Student: The target is a RimJ/RimL family protein N-acetyltransferase from Alphaproteobacteria, possibly just one domain of it, and the binder is a 75-residue minibinder.

The target sequence is MPIPTVRLRAPCDTDVEARMIHPPSPEILRMYGYTGKFAGATSRRAAEQWLQQIRESDWGQVIEVDGRLAGQVRLHDLNREDRRARLAIGLVAEAFLGRGIGRAAIALALEQAFGEMGLHRVDLRVLAFNARAIRCYEAAGFRREGVERETVLMDGVWQDDVIMSILEGEYRTCKHADEA

The starting binder is MTEEEFEKKIKKLNEEGAKAFDKFMSGEYTDEQYDAFIKKQIEQFREVYKEYYGEDPEEYAEELDEEFEKEKKKR

In silico complex, binder last:
Amino acid sequence: MPIPTVRLRAPCDTDVEARMIHPPSPEILRMYGYTGKFAGATSRRAAEQWLQQIRESDWGQVIEVDGRLAGQVRLHDLNREDRRARLAIGLVAEAFLGRGIGRAAIALALEQAFGEMGLHRVDLRVLAFNARAIRCYEAAGFRREGVERETVLMDGVWQDDVIMSILEGEYRTCKHADEA
Amino acid sequence: MTEEEFEKKIKKLNEEGAKAFDKFMSGEYTDEQYDAFIKKQIEQFREVYKEYYGEDPEEYAEELDEEFEKEKKKR
């Protein structure tokens, strides 16, 4: 299996059309708690909203794989006094899952968070059943720190969110180990 | 079609997409070949959704896309 070349870049207006290429994915959207009907296409309005999410974030980038738009990664809810932010990441197609793309994008985002942005803490929420994402975050150095009990209702069943975080010191220790 | 048939068709399309992406990353597909695959796959998804829901996917999709974006923002 080829190794993807992952980079982050600022969004641009042509990303609207590039986002529209990928229909909503039931598997991906369920990982975010969606249980409604699924569309067969991504409308221009939805793609514009997707792009605007990136632009409205405290820091947000398009994930690009081998020159193709693959997703987004954002740091939001920035608190400058406490030097913390929340990570959100999403890939736009099932074809991009299970290839290390998410982990590479997370690593690049953390480099920004703990470098130029000067943060001390990055955290996130992930549905407890999303084992793939949890493993991906753990591989990137995140640690489980708590549970938001029964925060999402899906098909009549209450689901937990797992709270995960990484601290500046943990990041620097983990990064040096990976580079060795 | 049944829900089971719908899910099988969507799974098959996604598997074909993953294989095509492998071909693109390996260089077996040029940019033009991958773009042609993607264009074809968009139509295939539209056809499966129309058959299952009985509606033109684009008219239905604007309503659903707004709902999808709301759910994604919860995270």

Where do they meet?

Tutor: The binder's first helix lies near the target's V65, F96 and R99, its second runs from R68 past I21 to F38, and its third reaches L29, Y34 and R45. All structures here are computed, and each outcome reflects a prediction about the interface, not a measured affinity.

Student: The starting binder is the current lead. What happens with E to T at position 62 and R to N at position 75?

Tutor: The ranking is about the same, so the lead stays. Binder position 62 gives up its salt bridge to the target's R45. Position 75 loses one to the target's D161, but stays against Y32 and adds contact with A88 and a backbone hydrogen bond to H76. Neither bridge seems essential here.

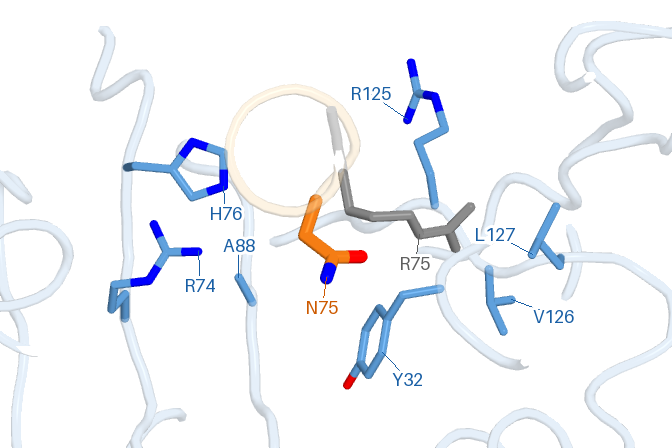
R to N at position 75 near the target's Y32, H76 and A88, with the old side chain gray, the new one orange and target residues blue. These views use one predicted model apiece and draw its polar contacts as dashes; the text follows the consensus of the predictions, so the two can differ.

Student: What about G to L at position 17 and A to I at position 18?

Tutor: That design ranks far worse, with no reliable placement on the target. In the lead, both small residues sit by the target's A95, and the backbone of binder A18 hydrogen-bonds to the target's R99. Larger side chains may prevent this close approach.

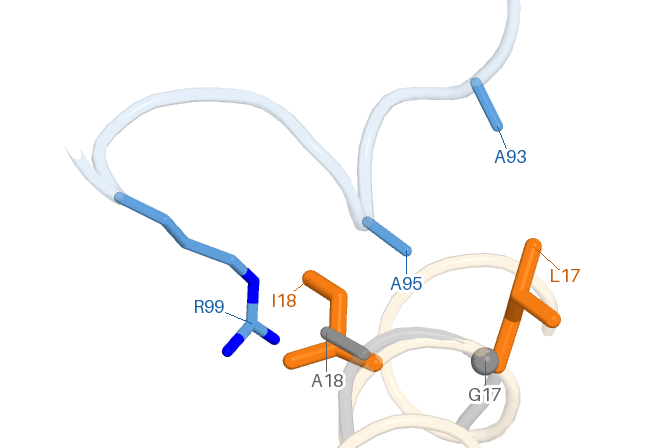
G to L at position 17 and A to I at position 18, with the target's A93, A95 and R99.

Student: And A to V at position 61 with E to S at position 62?

Tutor: The pair is predicted to be tolerated, with little change, and is not kept. Binder position 61 goes from grazing the target's A39 and A41 to grazing S43. Position 62 again sheds its salt bridge to the target's R45 without evident cost.

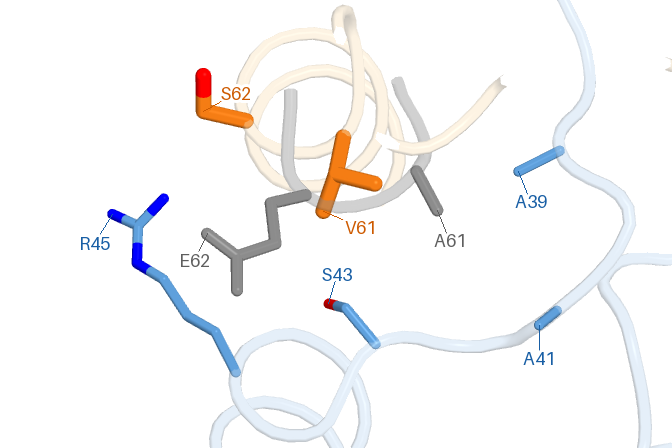
A to V at position 61 and E to S at position 62, with the target's A39, A41, S43 and R45.

Student: How about Q to N at position 41 and A to I at position 61?

Tutor: This is a large predicted loss, and the binder's position becomes uncertain. Binder Q41 has no consistent target contact in the lead, and A61 only skims the target's A39 and A41. Isoleucine might crowd a spot that accepts valine, but the contacts do not settle the cause.

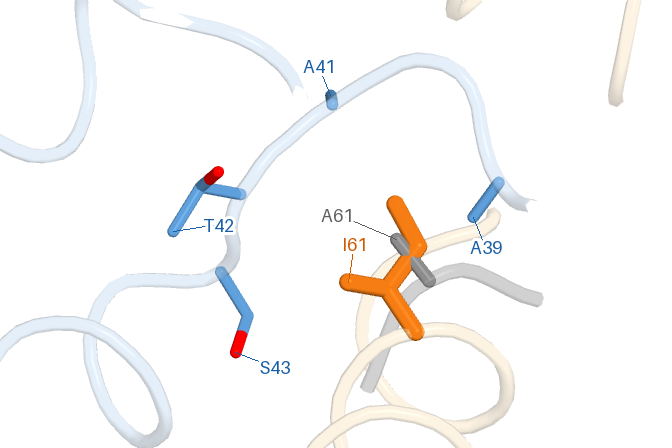
A to I at position 61, with the target's A39, A41, T42 and S43.

Student: What comes of E to Y at position 71 and K to L at position 72?

Tutor: The design ranks better and becomes the current lead. Both charged residues make only glancing contact beforehand. Binder Y71 now rests against the target's L29, Y32 and Y34, while L72 meets Q49 and Q53, with a backbone hydrogen bond to Q53. The ring and the leucine probably cover this surface better than flexible, water-loving side chains do.

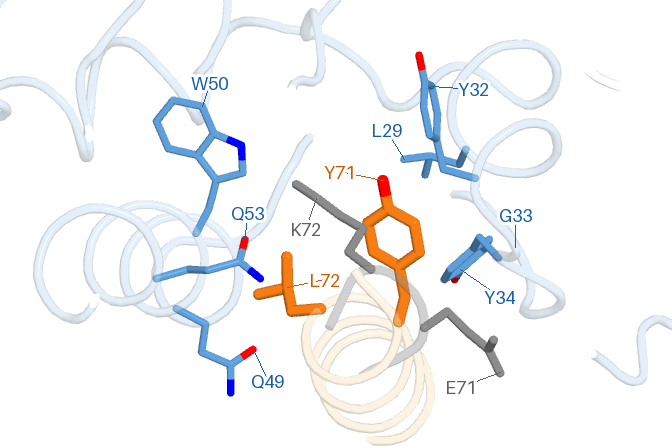
E to Y at position 71 and K to L at position 72, with the target's L29, Y32, Y34, Q49 and Q53.

Student: What about G to L at position 17 with F to W at position 21?

Tutor: It comes out far behind in the prediction. Binder L17 presses against the target's A95, which glycine only brushes. Position 21 keeps the target's V65, F96 and R99 but trades A95 for R68, and binder M25 loses the target's P2. The added bulk may shift the first helix.

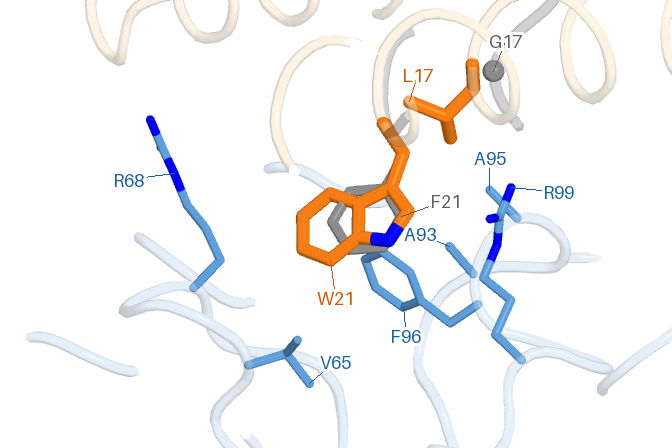
G to L at position 17 and F to W at position 21, with the target's V65, R68, A95, F96 and R99.

Student: And S to Q at position 26 with L to K at position 72?

Tutor: That ranks lower. Binder Q26 makes fuller contact with the target's P2 than serine does. K72, however, leaves the target's Q49 and Q53 for Y32 and comes close to R19. The lost leucine contacts and the repulsion between positive charges are plausible causes.

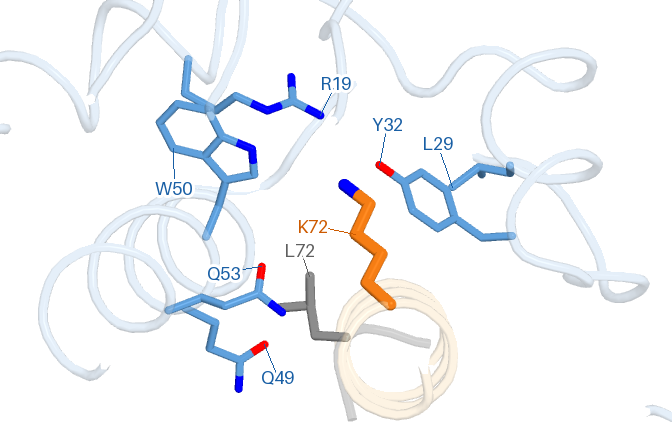
L to K at position 72, with the target's R19, Y32, Q49 and Q53.

Student: How do F to W at position 21 and Y to L at position 53 fare?

Tutor: They are predicted to be damaging. Binder W21 again exchanges the target's A95 for R68. Binder Y53 lies against the target's K37 and F38 and hydrogen-bonds to the F38 backbone, whereas leucine, shorter and without a hydroxyl, holds none of this. Either substitution could contribute.

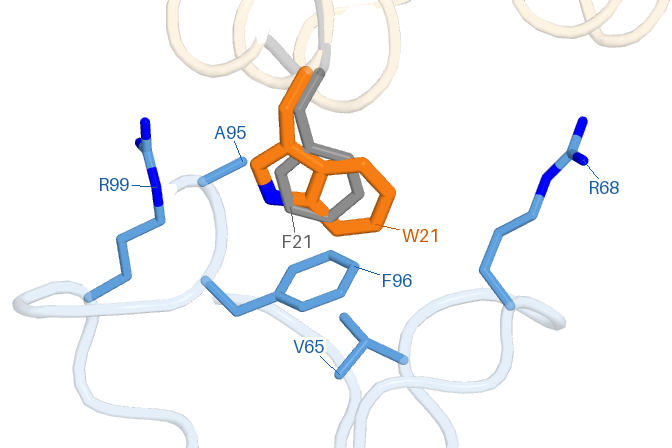
F to W at position 21, with the target's V65, R68, A95, F96 and R99.

Student: What about N to R at position 14 and I to R at position 42?

Tutor: The result is a predicted loss. Binder R14 turns a hydrogen bond with the target's E94 into a salt bridge, but R42 loses isoleucine's fit against the target's I21, G40 and A41. A long, charged side chain may suit that mostly nonpolar spot poorly.

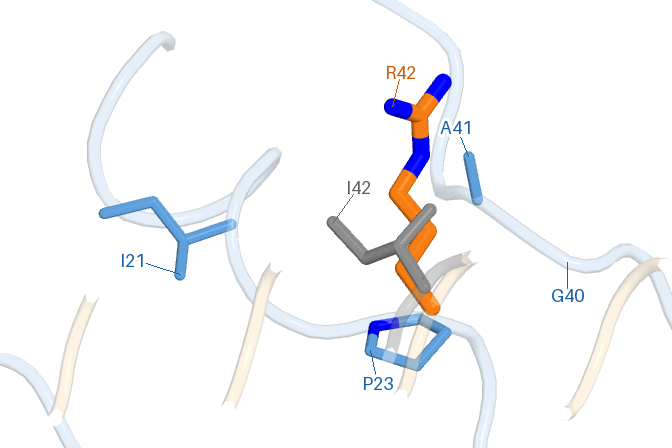
I to R at position 42, with the target's I21, P23, G40 and A41.

Student: And F to K at position 21 with R to Q at position 75?

Tutor: The design ranks far lower and finds no dependable docking position. In the lead, binder F21 nestles among the target's V65, A95, F96 and R99, while R75 makes only light contacts. Putting a charge into that largely hydrophobic patch is the likelier problem.

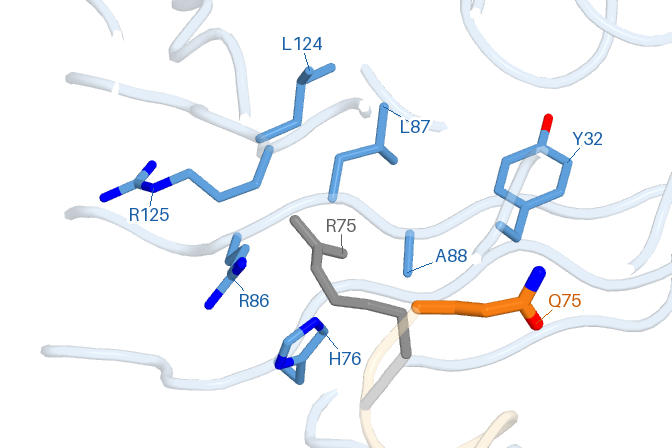
R to Q at position 75, laid onto the earlier design's pose, with the target's Y32, H76, R86 and A88.

Student: What happens with F to I at position 21 and L to G at position 72?

Tutor: Another large predicted loss follows, again without a trustworthy complex. Isoleucine is hydrophobic but lacks the flat ring that meets the target's V65 and F96. Glycine removes the side chain beside the target's Q49 and Q53 and tends to weaken helices. Both ends of the interface may suffer.

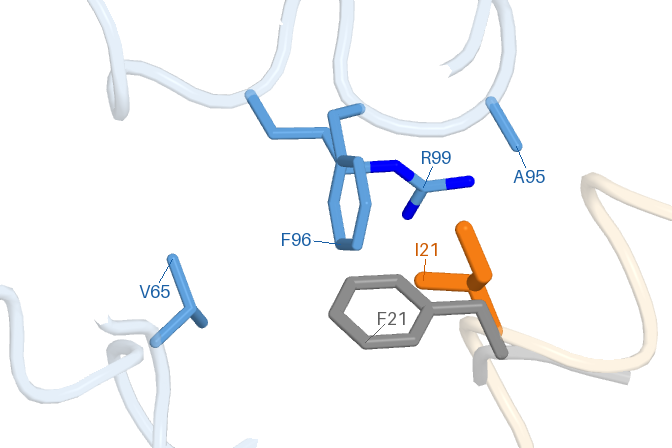
F to I at position 21, with the target's V65, A95, F96 and R99.

Student: How about D to S at position 35 and I to A at position 42?

Tutor: This design comes out ahead in the prediction and is the new lead. Binder S35 hydrogen-bonds to the target's R68 in place of a salt bridge. A42 gives up isoleucine's contacts and just skims the target's P23 and G40. A smaller residue might let the helix settle, which would fit the arginine result, but the contacts alone do not explain the gain.

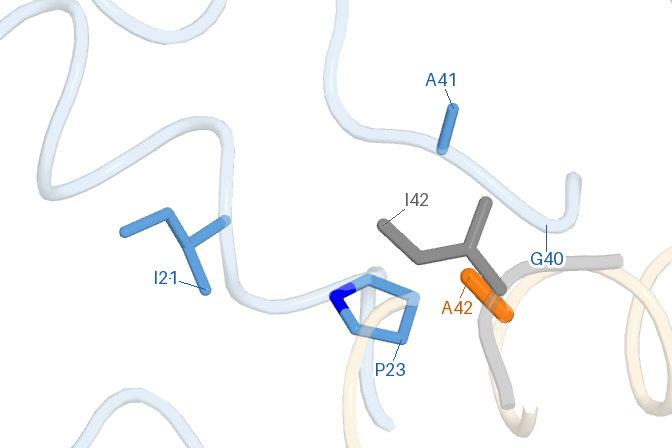
I to A at position 42, with the target's I21, P23, G40 and A41.

Student: What about M to F at position 25 and R to A at position 75?

Tutor: It ranks far worse. Binder F25 keeps the target's P2 and P4 and adds I3 and D66, but loses R99. Nearby, binder F21 and F24 lose the target's V65 and D66, respectively, so the rigid ring may displace its neighbors. Position 75 also loses a backbone hydrogen bond to the target's R74.

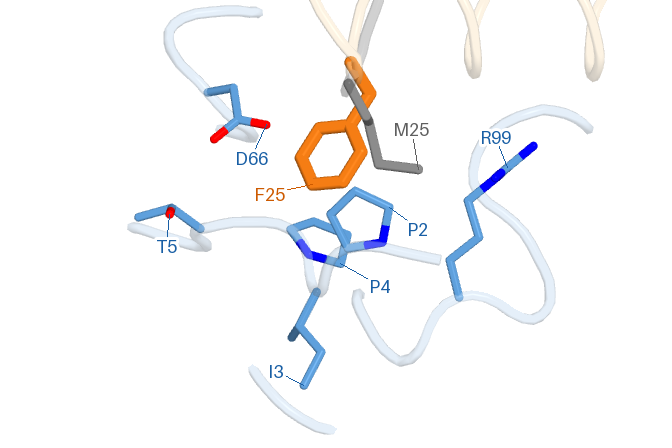
M to F at position 25, with the target's P2, I3, P4, D66 and R99.

Student: And Y to F at position 34 with L to S at position 64?

Tutor: The pair is predicted to be advantageous and is carried forward. Binder position 34 stays against the target's R68 without its hydroxyl, while S64 only brushes the K37 that leucine leans on. Binder F6 and I10 gain contact with the target's F38 and P26, respectively. That suggests a subtle reseating, though neither substitution can be credited alone.

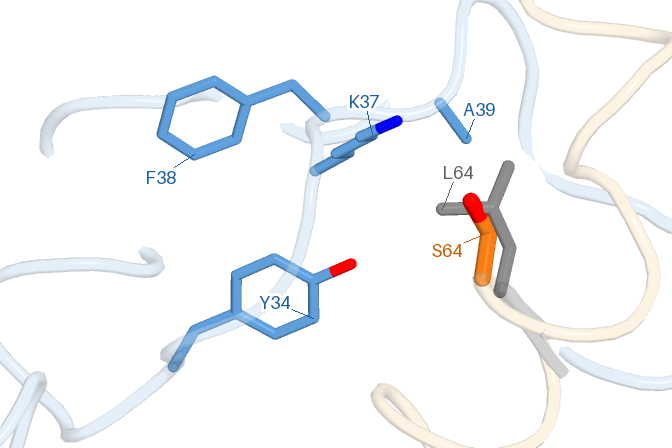
L to S at position 64, with the target's Y34, K37, F38 and A39.

Student: What comes of Y to L at position 49 and E to S at position 69?

Tutor: They fall far behind in the prediction. Binder Y49 spans the target's P26, F38, A39 and G40, whereas leucine reaches only F38 and A39. S69 keeps a hydrogen bond to the target's Q49 but loses the salt bridge to R45. Both replacements may be too short.

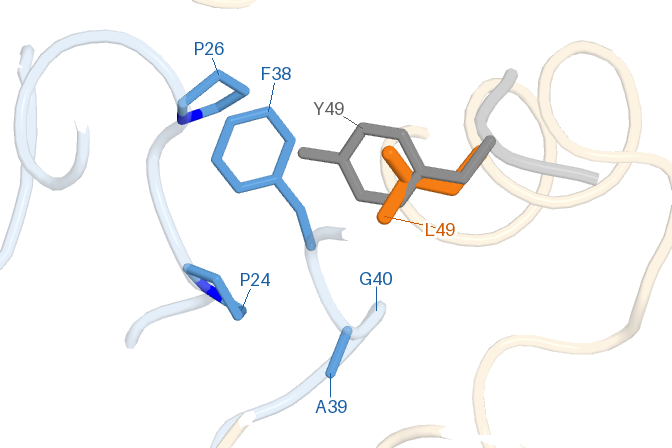
Y to L at position 49, with the target's P26, F38, A39 and G40.

Student: How about G to D at position 17 and E to G at position 55?

Tutor: That design ranks worse. Binder D17, like glycine, only grazes the target's A95, while G55 loses the salt bridge to the target's K37. The new contacts of binder F6 and I10 also vanish. The missing bridge may matter, though every design that enlarges position 17 ranks lower.

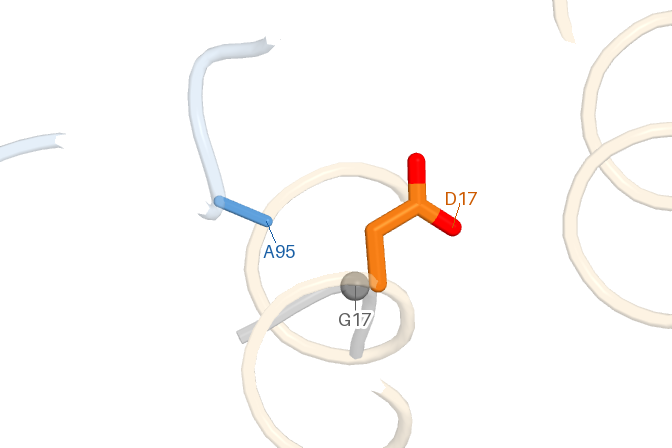
G to D at position 17, with the target's A95.

Student: And Y to E at position 71 with L to K at position 72?

Tutor: Restoring those starting residues brings a large predicted loss. Binder E71 retains the target's Y34 but loses L29 and Y32, and K72 abandons Q49, W50 and Q53 for Y32. This supports the value of the tyrosine and leucine as a pair.

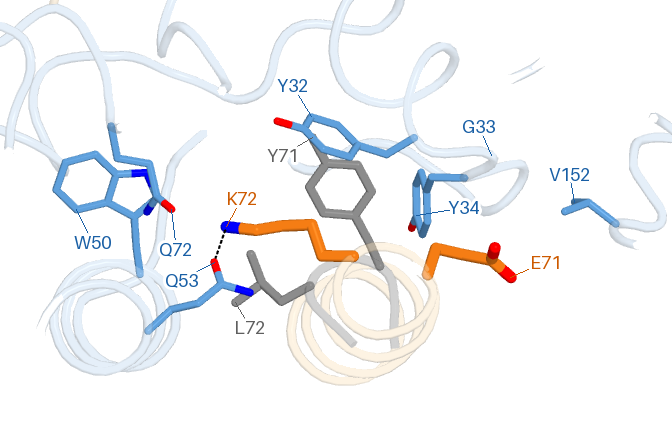
Y to E at position 71 and L to K at position 72, with the target's Y32, Y34, W50 and Q53.

Student: What about I to F at position 38 and Y to H at position 49?

Tutor: The design ranks far lower, with no convincing placement. In the lead, binder I38 fits against the target's I21 and H22, where phenylalanine may be too bulky. Histidine, smaller and more polar than tyrosine, may cover the target's P26 and F38 poorly.

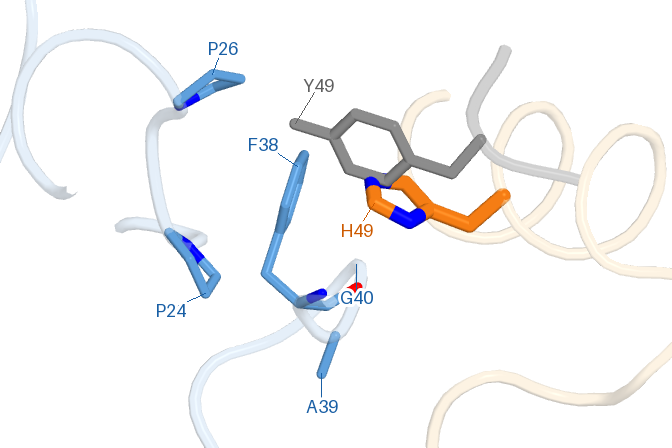
Y to H at position 49, with the target's P26, F38, A39 and G40.

Student: Which design is best overall?

Tutor: The current lead, which carries F34, S35, A42, S64, Y71 and L72. It ranks far better than the start, and its interface is confidently predicted.

Its sequence is MTEEEFEKKIKKLNEEGAKAFDKFMSGEYTDEQFSAFIKKQAEQFREVYKEYYGEDPEEYAEESDEEFEKYLKKR

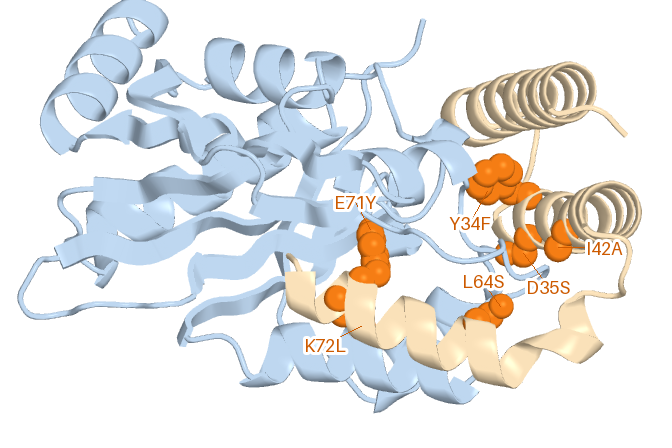
The whole final complex, with the target pale blue, the binder pale orange and side chains that differ from the start as orange spheres.

Student: So what does this target want from a binder?

Tutor: The predictions favor phenylalanine at binder position 21 for the target's V65 and F96 patch, flexible methionine at 25, and tyrosines at 49 and 53 along the target's K37 to G40 loop. They also favor tyrosine at 71 against the target's L29, Y32 and Y34, with leucine at 72 beside Q49, W50 and Q53. The leading design keeps acidic residues facing the target's K37, R45, R68 and R99, although the one at binder position 62 appears dispensable.

Small residues are favored at binder positions 17, 18 and 42, and accepted at 64. The predictions argue against extra bulk in the first helix near the target's A95, against charge at binder positions 21, 42, 71 and 72, and against shrinking the key aromatic side chains. Because the substitutions come in pairs, each single-position preference remains an inference.